How does a protein grip a surface that is both oily and charged? The site here is mostly helical, with leucine, valine and tryptophan lying among lysine, arginine, histidine and aspartate. A binder must cover the nonpolar groups without leaving charges stranded, cut off from water and lacking a partner.

The target is the addiction module toxin RelE from unclassified Candidatus Aminicenantes, possibly just one domain of it, and the binder is a nanobody. Every structure and outcome here comes from computation, with nothing measured.

Target: MAYSLIWNEGVLKDLKSLDHKTARSLVDSVKSRLAGDPLGLGKPLKGIFKGLYRYRHGDYRVIFALDRADKKVIILYIRHRSEAYRER

Starting nanobody: EVKLVESGGGLVQPGGSLRLSCAASGSNISDYFMGWYRQTPGKQRDLVADIFIGDLTYYGDSVKGRFTISRDNTKNTVYLQMNSLKPEDTAVYYCYGRESGGPDYWGQGTQVTVSS

Folding the sequences together gives this model.
């Protein structure tokens, strides 16, 4: 059961901050794995991100929203597991 | 199975411009990782520009701001607009493509020479 992917404008900026190999690997993983099983591979978030999910790829987390009715995975942000470095 | 054919290379003066084209056949490349690499004798192929997911692009540091990669999915073609060319841009330029989880595809290369 594959979901369609929506890449939000903010995630393109996040991907541009990564080296080429990391960005390709992450996009490949989202397309080939996450889109096929977002509920199994995503983990619900808490706090200010409540209602969103995360998908782990190496040292990075892909933050996404899930539209179950239209079967869409909306990719919102990419964050390093050390979020402090991302803000600096 | 995809075939990539480059065109648009040639001899140009410093400061000039060239537009490379990479026509793909065999499969639709709209969802492929596509790009341009270049190689000078005795060195490995270096990333020039890459394009995937929509209009997400990457550029090598030495070409950033001068080169632009683009894609026309209706023509199944990728382009490299090269402006403000320098002698150090002299190389063989290769088109590159790959579907997620699939094999790499390379064109045969096109020579770009920037010289007075």
């Amino acid at each position: 059961m594959a979901y369609s992917l929506i890449w939000n404008e903010g995630v393109l900026k996040d991907l541009k901050s990564l080296d080429h190999k990391t960005a390709r690997s992450l996009v490949d993983s989202v397309k080939s794995r996450l889109a096929g099983d977002p509920l199994g591979l995503g983990k619900p978030l808490k706090g200010i991100f409540k209602g969103l999910y995360r998908y782990r790829h190496g040292d990075y987390r892909v933050i996404f929203a899930l539209d179950r009715a239209d079967k869409k995975v909306i990719i919102l942000y990419i964050r390093h597991r050390s979020e402090a470095y991302r803000e600096r | 199975e995809v075939k990539l054919v480059e065109s648009g290379g040639g001899l140009v003066q410093p400061g000039g411009s060239l537009r490379l084209s990479c026509a793909a056949s065999g499969s639709n490349i709209s969802d492929y990782f596509m790009g341009w690499y270049r190689q000078t004798p005795g060195k490995q192929r270096d990333l020039v520009a890459d394009i995937f997911i929509g209009d997400l692009t990457y550029y090598g540091d030495s070409v950033k701001g001068r080169f632009t990669i683009s894609r026309d999915n209706t023509k199944n073609t990728v382009y490299l607009q090269m402006n403000s060319l320098k002698p150090e841009d002299t190389a063989v330029y290769y088109c590159y493509g790959r579907e997620s989880g699939g094999p790499d595809y390379w064109g045969q290369g096109t020579q770009v020479t920037v010289s007075s």

Numbering is sequential along each chain, without an antibody scheme. All substitutions are in the binder, and each design is built on and compared with the baseline, the best design so far.

## Design 1: Acid in CDR2

What happens with F52E?

Prediction: The substitution is deleterious, and no reliable pose emerges. F52 rests against target R24 and V27. Glutamate could in principle pair with the arginine, but probably makes a poor cover for the valine. F52 stays.

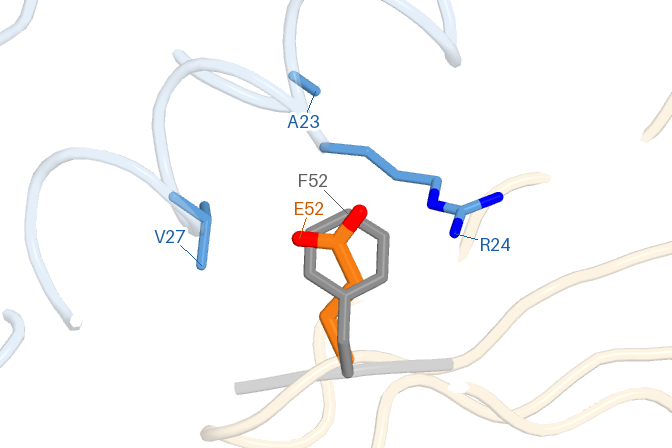
F52E near target A23, R24 and V27, with the variant laid onto the earlier pose, the old side chain gray, the new one orange and target residues blue. In every panel, a dashed line is a polar contact in that particular model; the text goes by what most predictions agree on, which may be fewer bonds.

## Design 2: Acid in CDR3

Does S100D fare differently?

Prediction: This too is expected to be a weaker binder, with no dependable pose. S100 hydrogen-bonds to target D28, so aspartate plausibly replaces that bond with repulsion between two acids. The baseline stands.

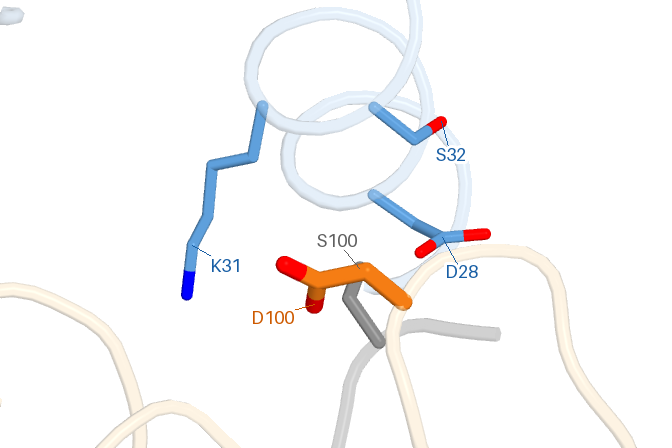
S100D near target D28, K31 and S32.

## Design 3: One hydroxyl

What does Y58F do in CDR2?

Prediction: The effect is positive. Y58 hydrogen-bonds to the backbone of target L15 and touches K16, H20 and A23, while phenylalanine retains only H20 and A23. Fewer contacts do not explain a gain, though burying the hydroxyl may cost more than its bond repays. Y58F joins the baseline.

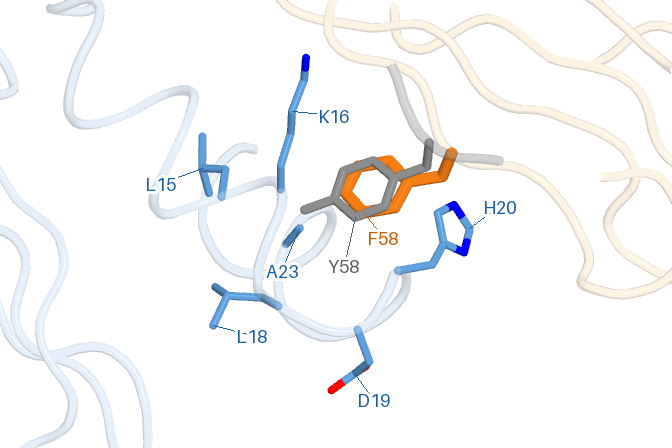
Y58F beside target L15, K16, H20 and A23.

## Design 4: All three loops

What about N28D+F52V+R98Q, one substitution in each CDR?

Prediction: The combination is strongly beneficial. Binder R98 pairs with target D28 but crowds the like-charged R24; glutamine instead hydrogen-bonds to R24. Position 52 shrinks from covering target A23, R24 and V27 to V27 alone, and binder position 28 makes no lasting contact either way. Relief of repulsion is plausible, but the effects cannot be separated here. All three are carried forward.

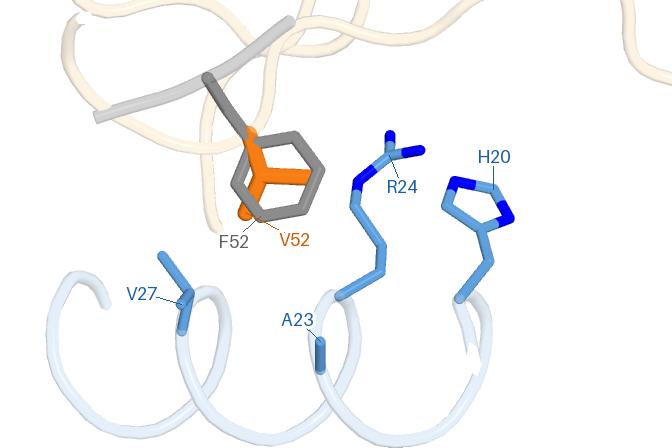
F52V beside target H20, A23, R24 and V27.

## Design 5: A branched side chain

How does S100I fare in CDR3?

Prediction: It is computed to be unfavorable. Isoleucine touches target K31 and S32 but gives up serine's hydrogen bonds to D28, and binder D31 loses its backbone bond to K31. The extra bulk may displace neighboring loops. Serine stays.

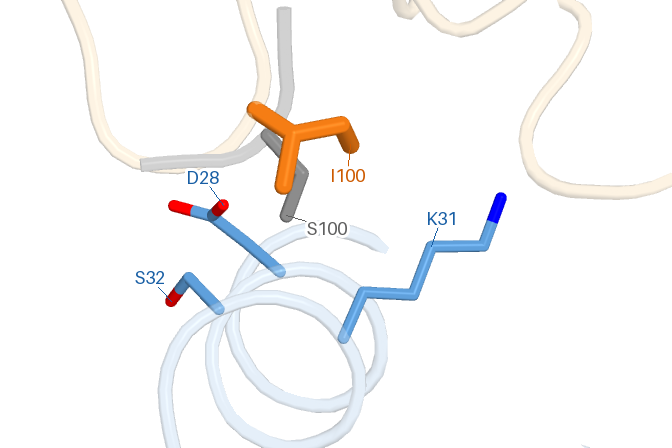
S100I among target D28, K31 and S32.

## Design 6: Ring to carboxylate

What follows from Y96E in CDR3?

Prediction: The design is expected to be a stronger binder. Tyrosine's hydrogen bond to target R24 becomes a salt bridge, and binder D104 now pairs with R24 too. This charge matching apparently outweighs losing the hydrogen bonds from binder S100 to target D28 and the contact of binder I53 with target L12. E96 enters the baseline.

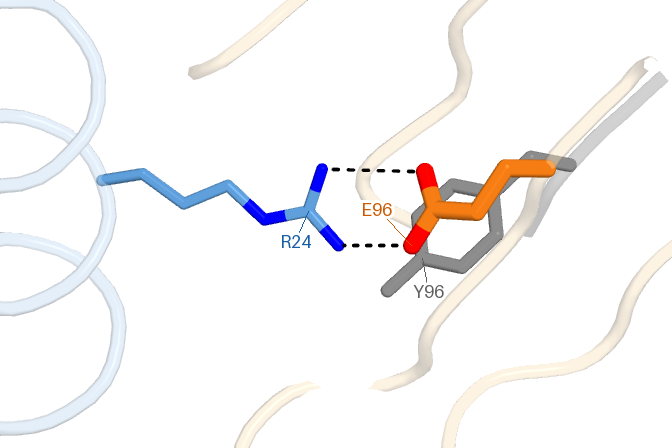
Y96E beside target R24.

## Design 7: Redistributing bulk

What does F33L+V52Y+S100T do across the three CDRs?

Prediction: The effect is strongly negative, with no credible pose. In the baseline, F33 and V52 both lie against target R24 and V27, while S100 touches D28 and K31. Shrinking one neighbor and enlarging the other may spoil the fit, but no single substitution can be blamed. None is kept.

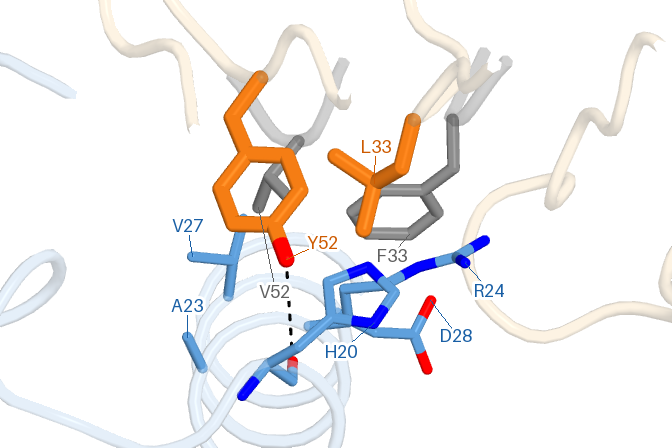
V52Y and F33L near target H20, A23, R24, V27 and D28.

## Design 8: Ring to methyl

What about F33A alone, in CDR1?

Prediction: The substitution is deleterious. Phenylalanine spans target R24, V27 and D28, whereas alanine reaches only R24, and binder D104 loses its salt bridge. The ring seems both to cover the helix and to support the charge pairing. F33 stays.

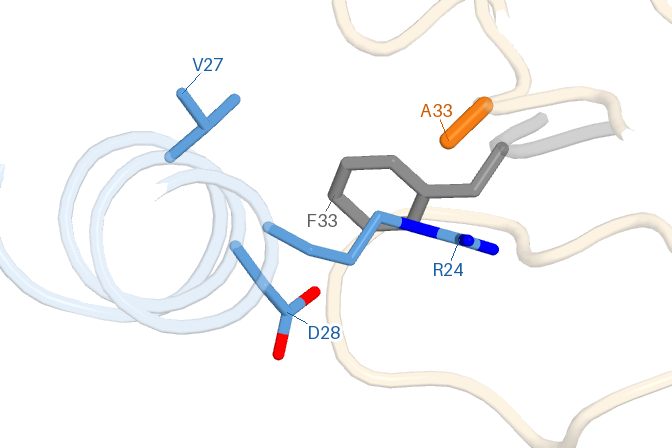
F33A facing target R24, V27 and D28.

## Design 9: More polarity

How does V52T+F58E+S100K fare in CDR2 and CDR3?

Prediction: A much weaker binder is expected, and its pose is unresolved. Polar groups replace V52, against target R24 and V27, and F58, against K16, H20 and A23. Lysine might pair with target D28 but also approaches K31. Lost nonpolar packing is a plausible, unisolated cause. The baseline holds.

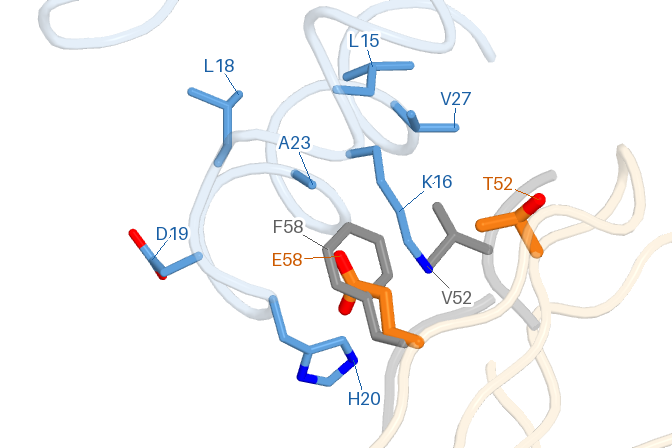
F58E and V52T, laid onto the earlier pose, near target L15, K16, H20, A23 and V27.

## Design 10: Thioether, amide and methyl

What comes of F33M+D50N+G101A, one in each CDR?

Prediction: The set is highly unfavorable, leaving no trustworthy pose. It removes the F33 ring, neutralizes D50, which bonds to target H20 and pairs with R24, and adds a methyl to G101, whose backbone bonds to target D28. Any of these could matter, and all are discarded.

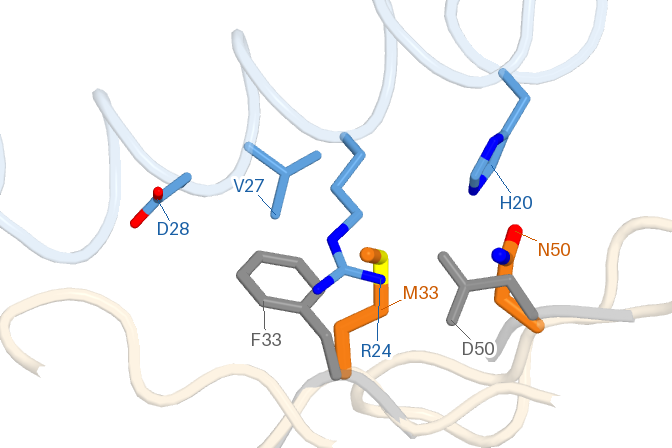
F33M and D50N, laid onto the earlier pose, near target H20, R24, V27 and D28.

## Design 11: Smaller side chains

What does I53V+T57A+S100A do in CDR2 and CDR3?

Prediction: Together they are beneficial. V53 still meets target W7 and V27, A100 still meets D28 and K31, and position 57 loses its backbone hydrogen bond to target K16. These contacts do not account for the gain or assign it to one substitution. All three join the baseline.

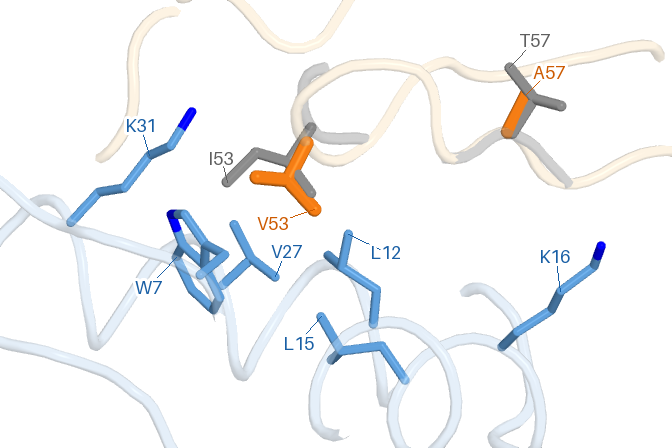
I53V and T57A near target W7, L12, L15, K16, V27 and K31.

## Design 12: Larger side chains

And V52I+E96Y+G102R, in the same two loops?

Prediction: The effect is negative. I52 keeps valine's contacts, and R102 finds no lasting partner. Y96 touches and hydrogen-bonds to target R24 but forfeits the salt bridge. That fits the earlier gain from Y96E, although the other substitutions may contribute. The baseline is unchanged.

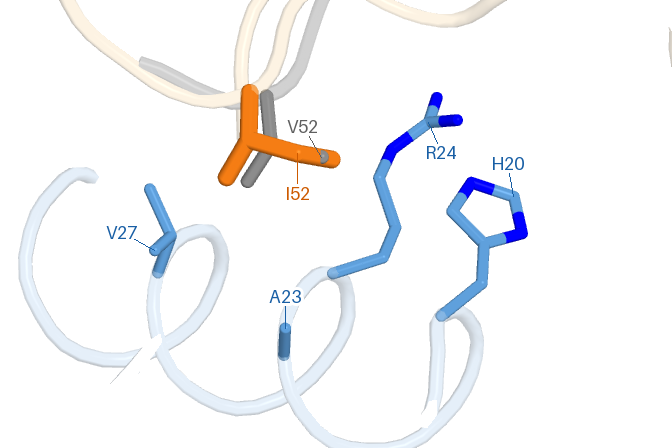
V52I beside target H20, A23, R24 and V27.

## Design 13: An acid and two amides

How does F33E+F58Q+A100N fare across the CDRs?

Prediction: It is strongly deleterious, and no convincing pose is found. The rings covering target R24, V27 and D28 and target K16, H20 and A23 both disappear, while position 100 grows beside D28 and K31. Lost packing probably contributes, though the shares are unknown. None is retained.

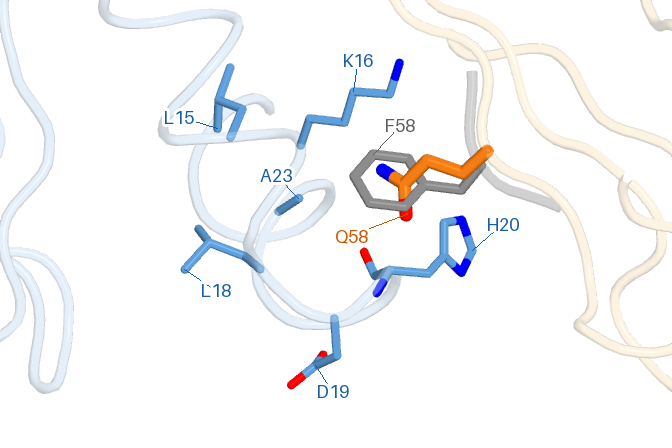
F58Q, laid onto the earlier pose, near target L15, K16, H20 and A23.

## Design 14: A phenol in CDR1

What does F33Y do?

Prediction: It is computed to be unfavorable. Tyrosine keeps the ring's contacts and adds hydrogen bonds to the side chain and backbone of target D28. However, binder D31 loses its salt bridge to target K31, and V52 loses contact with target R24. Accommodating the hydroxyl may disturb more than it secures. F33 stays.

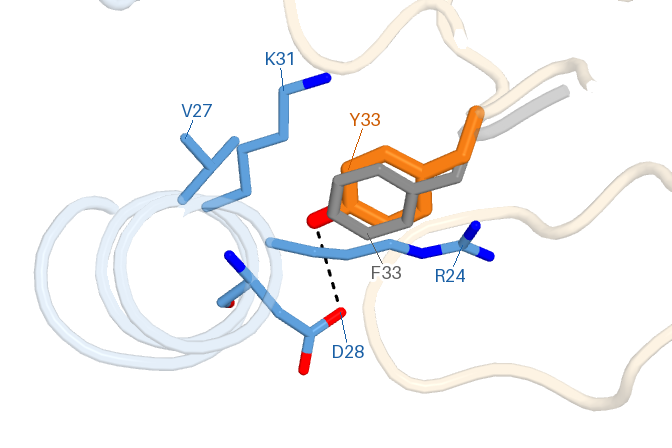
F33Y among target R24, V27, D28 and K31.

## Design 15: One methylene

Does D31E in CDR1 make a difference?

Prediction: The substitution is neutral. Both acids form a salt bridge and a backbone hydrogen bond with target K31, suggesting that either length serves. D31 is retained.

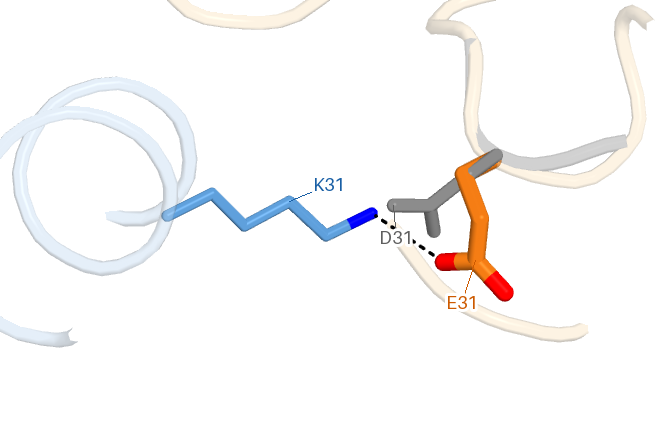
D31E beside target K31.

## Design 16: Revisiting position 52

What happens when V52F restores the original CDR2 ring?

Prediction: A weaker binder is expected. Phenylalanine adds target H20 and A23 to valine's contacts with R24 and V27, yet the wider coverage does not pay, perhaps because it crowds the interface. This comparison isolates a preference for valine over phenylalanine in the current baseline, so V52 stays.

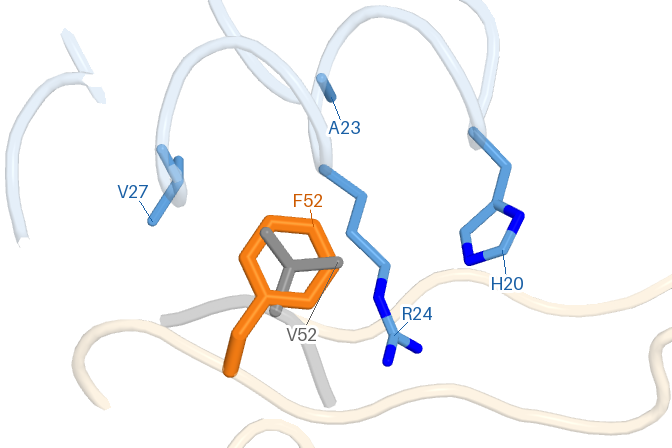
V52F against target H20, A23, R24 and V27.

## What this target wants

The best is design 11, carrying N28D+F52V+I53V+T57A+Y58F+Y96E+R98Q+S100A. It is predicted to bind far better than the start, with a confidently modelled interface.

Final nanobody: EVKLVESGGGLVQPGGSLRLSCAASGSDISDYFMGWYRQTPGKQRDLVADIVVGDLAFYGDSVKGRFTISRDNTKNTVYLQMNSLKPEDTAVYYCEGQEAGGPDYWGQGTQVTVSS

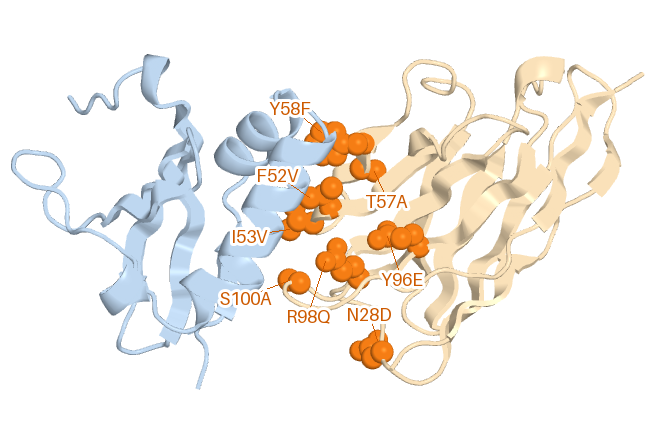
The final complex, with the target pale blue, the binder pale orange and side chains that differ from the start as orange spheres.

The predictions favor acidic and polar partners around target R24: binder D50, E96, D104 and Q98, with direct evidence for glutamate at 96. Target K31 accepts either acid at binder position 31.

They also favor well-fitted nonpolar cover, with phenylalanine at binder positions 33 and 58 and compact valine at 52. In the final model, binder V53 meets target W7 and V27, L56 meets L15 and K16, and framework L47 meets H20, though none is tested alone. Beside target D28, small residues fit best: alanine or serine at 100, with G101 supplying a backbone bond.

The predictions argue against acid at 52 or 100, isoleucine at 100, removing the ring at 33, and tyrosine at 33 or 58. Positive charge near target R24 is also suspect, though never isolated. On this surface, an extra contact or hydrogen bond is no guarantee of stronger predicted binding.